# Nanobody substitutions at a mixed polar and apolar site on a HutD-family protein

The site on this target, a HutD-family protein from Actinomycetes, posed a problem of mixed chemistry. It was built mostly from loops, where alanine, proline and phenylalanine lay close to both acidic and basic side chains. A binder had to cover apolar surface while providing partners for any charges it shielded from water.

Target sequence: MDGTAVLRWDDLTVTPWKNGGGSTRGLASSPSGSTLADFDWRVSVAEVGADGPFSAFPRIDRVIMLVDGGTMVLDVDGVAHTLGRFDSLAFDGEAATTCRLPSGPTRDLNLMTRRGRARGSLVAVDVAGQYETVVGEGDVAVLVALTPGLILAPGRGLGALDSVMRDRPGSLRISGTGTLAEIRISPQR

Starting nanobody: QVQLQESGGGLVQAGGSLRLSCAASGINLEDYFMAWYRQTPGKQRERIAIIYEDGETDYVDSVKGRFTISRDDAKNTMYLQMNSLIPEDTAVYYCNLNRVTEGGQGPFWGRGTQVTVSS

Predicted structure:
Amino acid sequence: MDGTAVLRWDDLTVTPWKNGGGSTRGLASSPSGSTLADFDWRVSVAEVGADGPFSAFPRIDRVIMLVDGGTMVLDVDGVAHTLGRFDSLAFDGEAATTCRLPSGPTRDLNLMTRRGRARGSLVAVDVAGQYETVVGEGDVAVLVALTPGLILAPGRGLGALDSVMRDRPGSLRISGTGTLAEIRISPQR
Amino acid sequence: QVQLQESGGGLVQAGGSLRLSCAASGINLEDYFMAWYRQTPGKQRERIAIIYEDGETDYVDSVKGRFTISRDDAKNTMYLQMNSLIPEDTAVYYCNLNRVTEGGQGPFWGRGTQVTVSS
Repeated sequence: MDGTAVLRWDDLTVTPWKNGGGSTRGLASSPSGSTLADFDWRVSVAEVGADGPFSAFPRIDRVIMLVDGGTMVLDVDGVAHTLGRFDSLAFDGEAATTCRLPSGPTRDLNLMTRRGRARGSLVAVDVAGQYETVVGEGDVAVLVALTPGLILAPGRGLGALDSVMRDRPGSLRISGTGTLAEIRISPQR
Repeated sequence: QVQLQESGGGLVQAGGSLRLSCAASGINLEDYFMAWYRQTPGKQRERIAIIYEDGETDYVDSVKGRFTISRDDAKNTMYLQMNSLIPEDTAVYYCNLNRVTEGGQGPFWGRGTQVTVSS
């Protein structure tokens, strides 16, 4: 398992929001020790419990995917976007963003990358039997289990919202039946 | 309670200039990035200029070289200097404040000020 880390959902630190409307779990960020003000990239899951604003992040490209809950409406610079389960939205981190939760609380997977330092993608992948992805030099992959039924290795099942991260060249293989989110991050210089 | 008030809009002939102001109360601007947006009827609101807390600025291409955003944190005021105005600049202009926090407060919007550029 060199260069591969398993991130268990129940082991992640929960940070409540200052406005009381939700909480965030950070999955991974770079550089090591970076803050919300200076990261090159950051992967997190937000639990959104109430209608309200989202933080803005200057100089950041942002992708949000709805990973739990029914429906979320994101108003981005005055334009409404409706997200259902596993839908995603890419938008500028500077955008004035608010949400409405017509179907109650949601969990949202967030990929944030600083322009000029990193770029990335976030896509849902259906697994039927097995899935393999290959990490190249300098790249990072984060695979987030969106459903139960995914297996990293014999005896190592992944529950929903458990993650596997690789930041060195090599392969990630997932077997079983379910859906995962694949996050890919590359440096941009 | 945070309030933003735009001023300086009005009617101007093409080629002319206007300076918009956005005065803030109930908040200290020092820690915010700030932006001007504009909206024409039937179109979506467009962010046209942004100034970060460190003073760096960015603009959409259609206003680069003609518009200048600035901030005076001691006066709790943001400005948009608009030069070489063209009829396509006709819109309601809004100021906007935001900052980085987990689950942040904001965005804060002004009520808007009309700019009309006649040919």

Residues are numbered sequentially along each chain, without an antibody numbering scheme. All structures and outcomes were computed, and nothing said about binding was measured.

In the starting model, the nanobody's Phe33 in CDR1 lay against target Ala56, Pro58 and Glu94. CDR2 met target Arg59 and Glu94, while CDR3 ran past target Ser55 toward Thr24 and Leu36. From the framework, Arg47 formed salt bridges with target Asp77 and Asp92. Each variant was compared with its parent, the best design up to that point.

## Serine in place of Asp54

Serine in place of Asp54, in CDR2, scored below the parent. The aspartate had formed a salt bridge with target Arg59, whereas the short, neutral serine made no lasting contact. Binder Pro107 gained packing on target Pro53, but Phe33 lost its contact with target Glu94. Removing the charge pair was the likeliest cost.

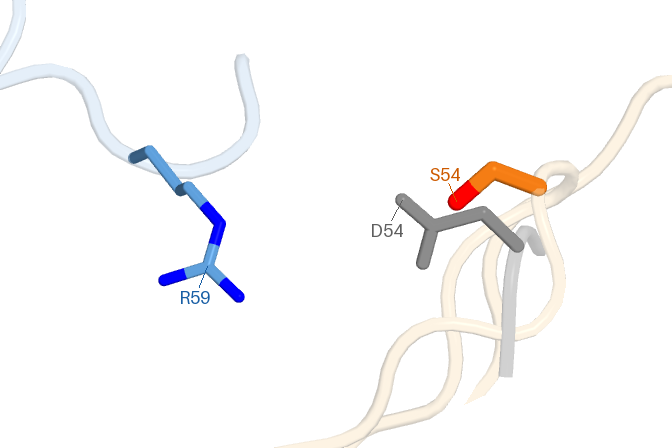
Serine in place of Asp54 near target Arg59, with the old side chain in gray, the new one in orange and target residues in blue. Throughout, dashed lines are the polar contacts of just the one model drawn; the text counts only contacts that most of the models share.

## Valine in place of Asn96

With valine in place of Asn96, at the base of CDR3, the variant scored about level with the parent and was not retained. The asparagine had only grazed target Ala96, and valine made no persistent contact, so little was apparently at stake.

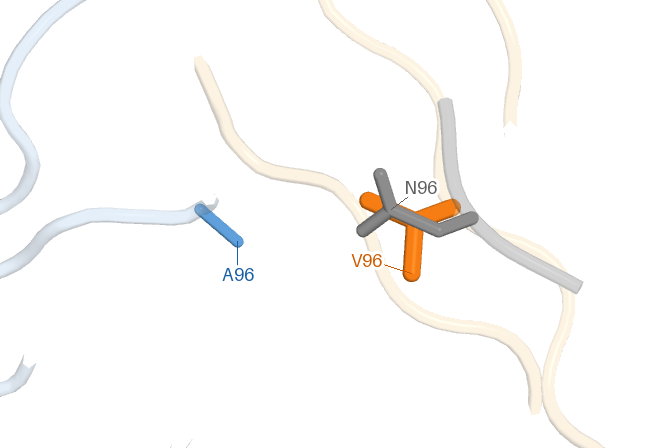
Valine in place of binder Asn96, shown with target Ala96.

## Leucine in place of Asn98

Leucine in place of Asn98 in CDR3 also made no appreciable difference, and the parent was kept. Asparagine had rested on target Ala56, and leucine reached both Ala56 and Ala96. An apolar side chain was chemically reasonable beside these alanines, but the extra contact brought no evident benefit.

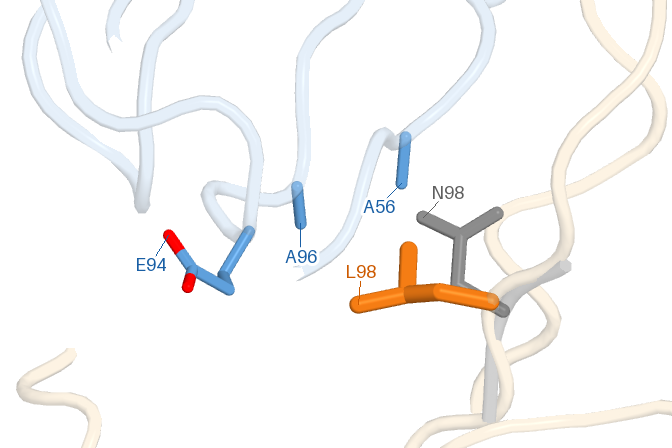
Leucine in place of Asn98, with target Ala56, Glu94 and Ala96.

## Threonine in place of Asn98

A variant with threonine in place of Asn98 scored below the parent. Its complex could not be modelled with confidence, leaving the fate of the contact with target Ala56 unknown. Asparagine and leucine both branch farther from the backbone than threonine does, so shape may have mattered more here than polarity.

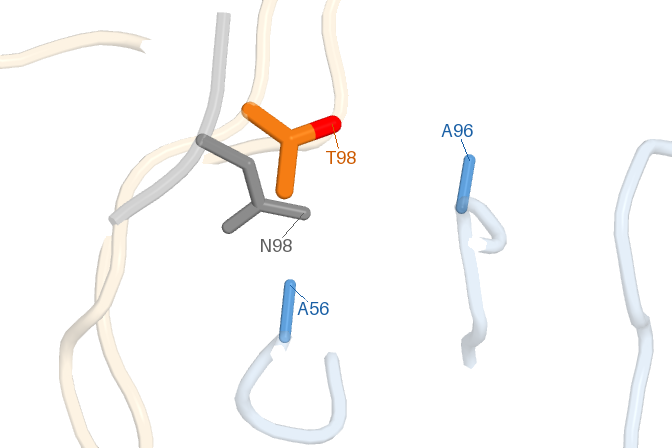
Threonine in place of Asn98, with target Ala56 and Ala96.

## Lysine in place of Glu102

Lysine in place of Glu102, in CDR3, scored below the parent. The glutamate had hydrogen-bonded to target Thr24 and lain against Thr24 and Leu36, while the lysine variant had no reliable placement. With target Arg42 nearby, reversing the charge may have introduced repulsion.

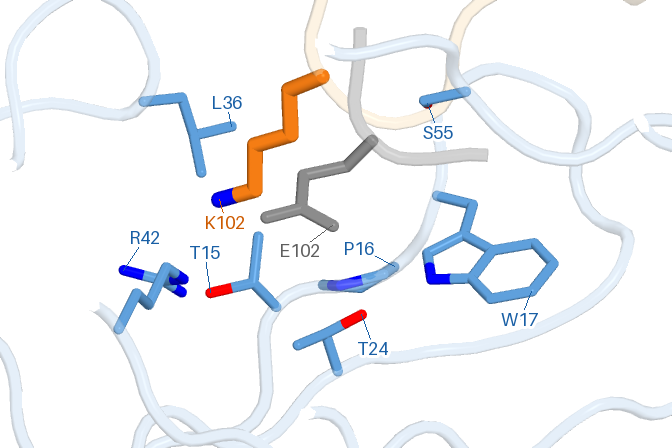
Lysine in place of Glu102, overlaid on the parent's pose, with target residues including Thr24, Leu36 and Arg42.

## Asparagine in place of Tyr52

With asparagine in place of Tyr52, in CDR2, the design scored far below the parent. Tyrosine had covered target Pro58 and Arg59 and hydrogen-bonded to Glu94. The variant's position on the target was uncertain, but asparagine probably lacked both the surface and the reach to fill these roles.

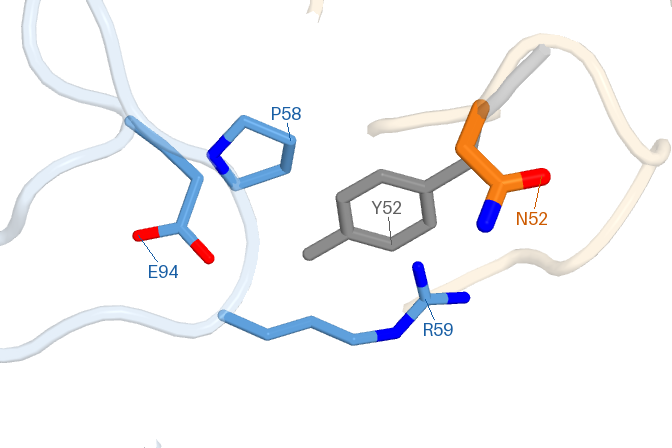
Asparagine in place of Tyr52, overlaid on the parent's pose, with target Pro58, Arg59 and Glu94.

## Tyrosine in place of Val100 and phenylalanine in place of Gly103

Two CDR3 substitutions together, tyrosine in place of Val100 and phenylalanine in place of Gly103, scored below the parent. Valine had contacted target Phe57 and Pro58, and the glycine backbone had hydrogen-bonded to target Asn19 and Ser55. No trustworthy arrangement emerged for the variant. The rings may have crowded the loop, although their effects could not be separated.

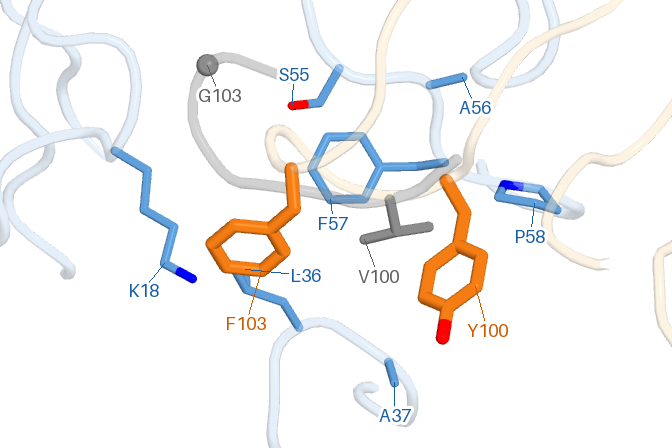
Tyrosine in place of Val100 and phenylalanine in place of Gly103, with target residues including Leu36, Ser55, Phe57 and Pro58.

## Glutamate in place of Gln105

Glutamate in place of Gln105, in CDR3, scored above the parent and was carried forward. Glutamine had made no stable contact, and glutamate only brushed target Pro53, but the backbone of neighbouring Gly104 gained a hydrogen bond to target Asn19. A small adjustment of the loop may have helped, as the side chain's own contact explained little.

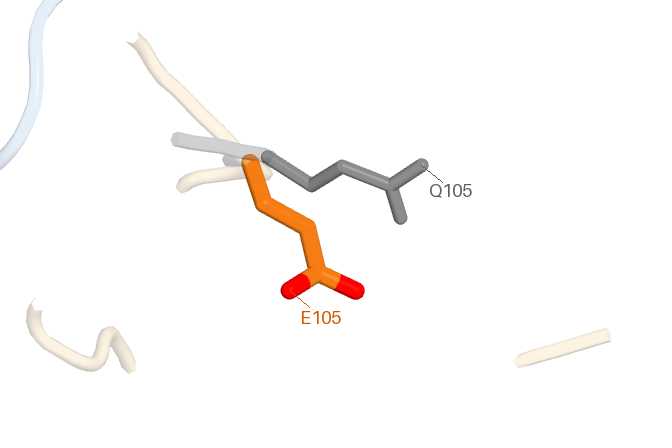
Glutamate in place of Gln105, with no target residue near enough to be drawn.

## Phenylalanine in place of Val100

Phenylalanine in place of Val100 scored below the new parent, in which valine lay against target Leu36, Phe57 and Pro58. The ring kept Phe57 and Pro58 but exchanged Leu36 for Ala37. Binder Gly104 lost its hydrogen bond to target Asn19, while Gly103 gained a backbone bond to that residue and Pro107 met target Pro53. These shifts suggested that the larger side chain displaced the loop.

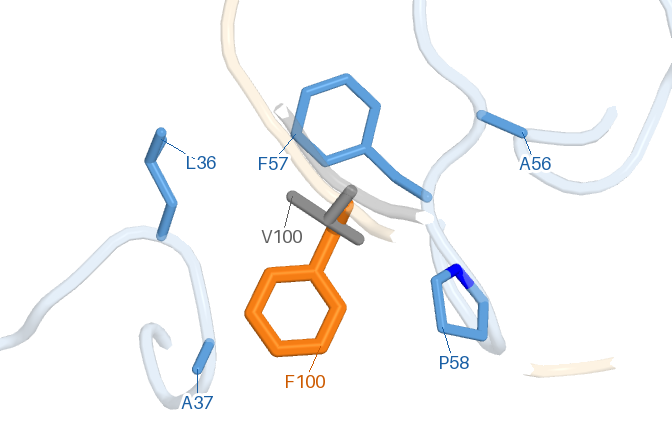
Phenylalanine in place of Val100, with target Leu36, Ala37, Ala56, Phe57 and Pro58.

## Proline in place of Val100

The variant with proline in place of Val100 scored far above the parent and replaced it. Proline touched the same target residues as valine: Leu36, Phe57 and Pro58. The gains appeared elsewhere, with binder Phe33 reaching target Phe57, Tyr37 reaching target Ala96, and Gln44 reaching target Gly78. Proline is compact and restricts backbone rotation, so it may have held CDR3 in a shape that let the whole nanobody sit more closely.

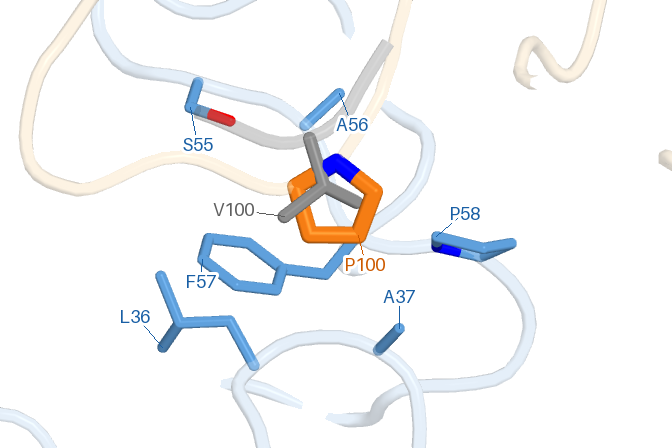
Proline in place of Val100, with target residues including Leu36, Phe57 and Pro58.

## Arginine in place of Gly103

Arginine in place of Gly103 scored far below the proline-containing parent. Glycine had made a backbone-to-backbone hydrogen bond with target Ser55. Arginine instead bonded to the backbone of target Lys18 and Asn19 and leaned on Trp17 and Lys18, while binder Pro100 picked up target Ala37. The new contacts apparently did not compensate for rearranging the loop, and a positive charge beside Lys18 may have added to the cost.

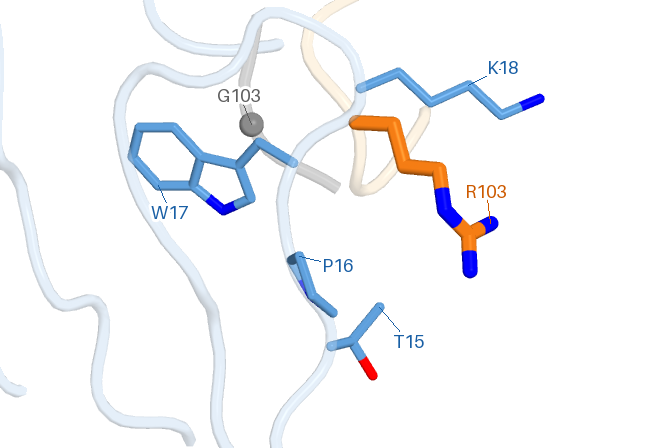
Arginine in place of Gly103, with the parent overlaid on the new pose and target Thr15, Pro16, Trp17 and Lys18 shown.

## Aspartate in place of Gly103

Aspartate in place of Gly103 scored below the parent too. It likewise traded target Ser55 for backbone bonds with Lys18 and Asn19, and it rested against Lys18. Binder Tyr37, Gln44 and Pro100 lost their packing on target Ala96, Gly78 and Leu36, respectively. Since both charges fared poorly, charge alone was an unlikely explanation.

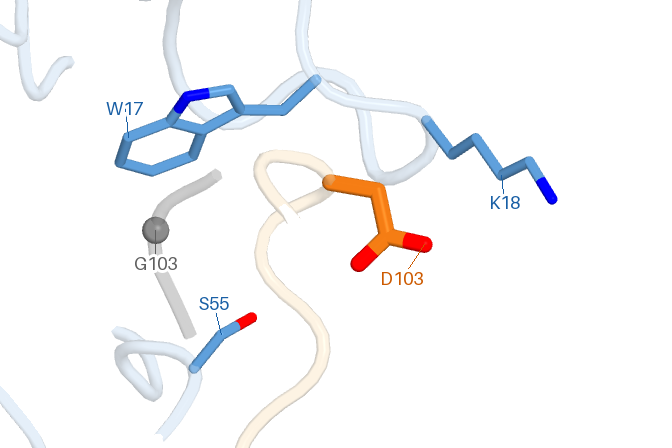
Aspartate in place of Gly103, with the parent overlaid on the new pose and target Trp17, Lys18 and Ser55 shown.

## Tyrosine in place of Asp54

With tyrosine in place of Asp54, the variant scored below the parent. The salt bridge to target Arg59 disappeared, and the ring found no lasting partner. A large neutral residue had now fallen short here as well as a small one, which pointed to the negative charge as the useful feature.

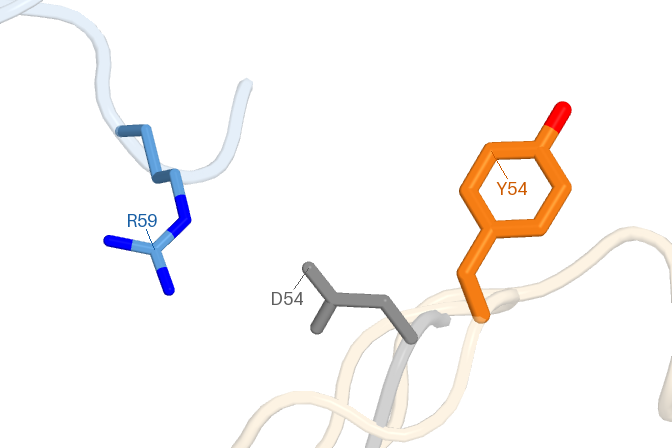
Tyrosine in place of Asp54, with target Arg59.

## Tryptophan in place of Gly103

Tryptophan in place of Gly103 scored below the parent. The indole lay against target Trp17 and Asn19, but glycine's backbone bond to target Ser55 was lost. Binder Gly104 gained a bond to Ser55, and Glu105 lost the contact with target Lys18 seen in the parent. Basic, acidic and aromatic replacements had all changed the loop's contacts, suggesting a need for glycine's small size or backbone freedom.

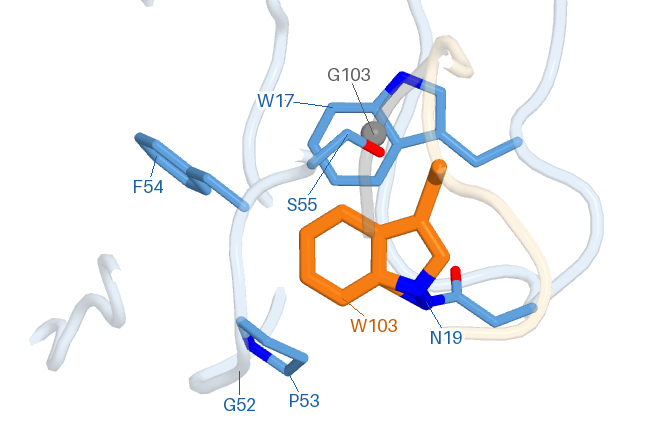
Tryptophan in place of Gly103, with target residues including Trp17, Asn19 and Ser55.

## Histidine in place of Tyr52

A variant with histidine in place of Tyr52 scored below the parent. The smaller ring still met target Arg59, but it lost tyrosine's packing on Pro58 and hydrogen bond to Glu94. Binder Phe33 also lost contact with target Phe57 and Glu94. As with asparagine, a shorter side chain seemed unable to span this patch.

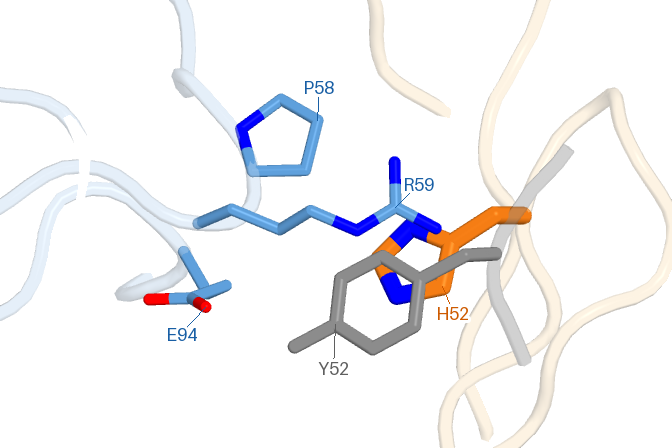
Histidine in place of Tyr52, with target Pro58, Arg59 and Glu94.

## Tyrosine in place of Phe33

Tyrosine in place of Phe33, in CDR1, scored far below the parent. The ring kept target Ala56, Pro58 and Glu94 and added a hydrogen bond to the Glu94 backbone, but lost Phe57. In the framework, Tyr37 lost both its packing on target Ala96 and its bond to that residue's backbone, and Arg47 lost its salt bridge with target Asp92. Accommodating the hydroxyl probably shifted the nanobody at a cost greater than the new bond repaid.

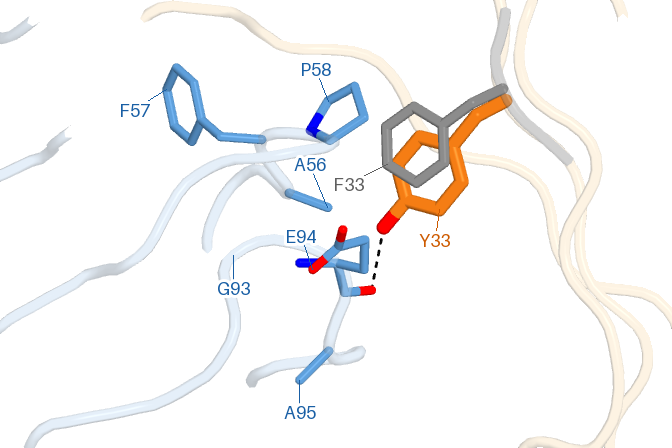
Tyrosine in place of Phe33, with target residues including Ala56, Phe57, Pro58 and Glu94.

## Asparagine in place of Asp58 and serine in place of Pro107

Asparagine in place of Asp58 in CDR2, combined with serine in place of Pro107 in CDR3, scored above the parent, and both were retained. Binder position 58 had no consistent target contact before or after. Serine gave up proline's packing on target Pro53, and binder Thr101 lost a hydrogen bond to target Ser55. The contacts did not explain the improvement, and neither substitution could be credited individually.

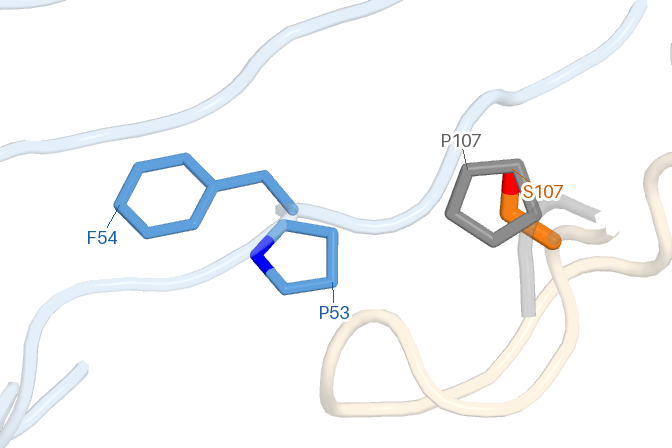
Serine in place of Pro107, with target Pro53 and Phe54.

## The final design and the preferences of the site

The best design carried Asn58, Pro100, Glu105 and Ser107. It scored far above the starting nanobody, and its interface was predicted with confidence.

Final nanobody: QVQLQESGGGLVQAGGSLRLSCAASGINLEDYFMAWYRQTPGKQRERIAIIYEDGETNYVDSVKGRFTISRDDAKNTMYLQMNSLIPEDTAVYYCNLNRPTEGGEGSFWGRGTQVTVSS

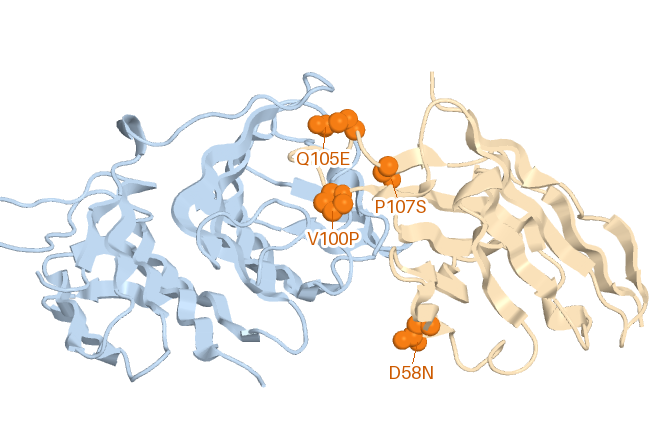
The final complex, with the target in pale blue, the binder in pale orange and side chains that differ from the start as orange spheres.

The predictions favored close apolar packing around target Phe57 and Pro58, supplied by phenylalanine at binder position 33 and compact proline at 100. They also favored tyrosine at 52, long enough to cover target Pro58 and Arg59 while hydrogen-bonding to Glu94.

Complementary charges surrounded this core in the final model. Binder Asp54 and Glu56 paired with target Arg59, Glu102 with target Arg42, and Arg47 with target Asp77 and Asp92. Of these binder residues, only Asp54 and Glu102 were varied, and the acid was preferred at both. Framework Tyr37 and Trp109, also unvaried, covered target Ala96.

Within CDR3, the predictions favored glycine at 103 and glutamate at 105, which finally lay against target Lys18, and they accepted asparagine or leucine at 98. They argued against threonine at 98, aromatic bulk at 100, an added side chain at 103, a shorter residue at 52 and a hydroxyl on the ring at 33. A new local contact was generally not worth pursuing when it disturbed the modelled fit elsewhere.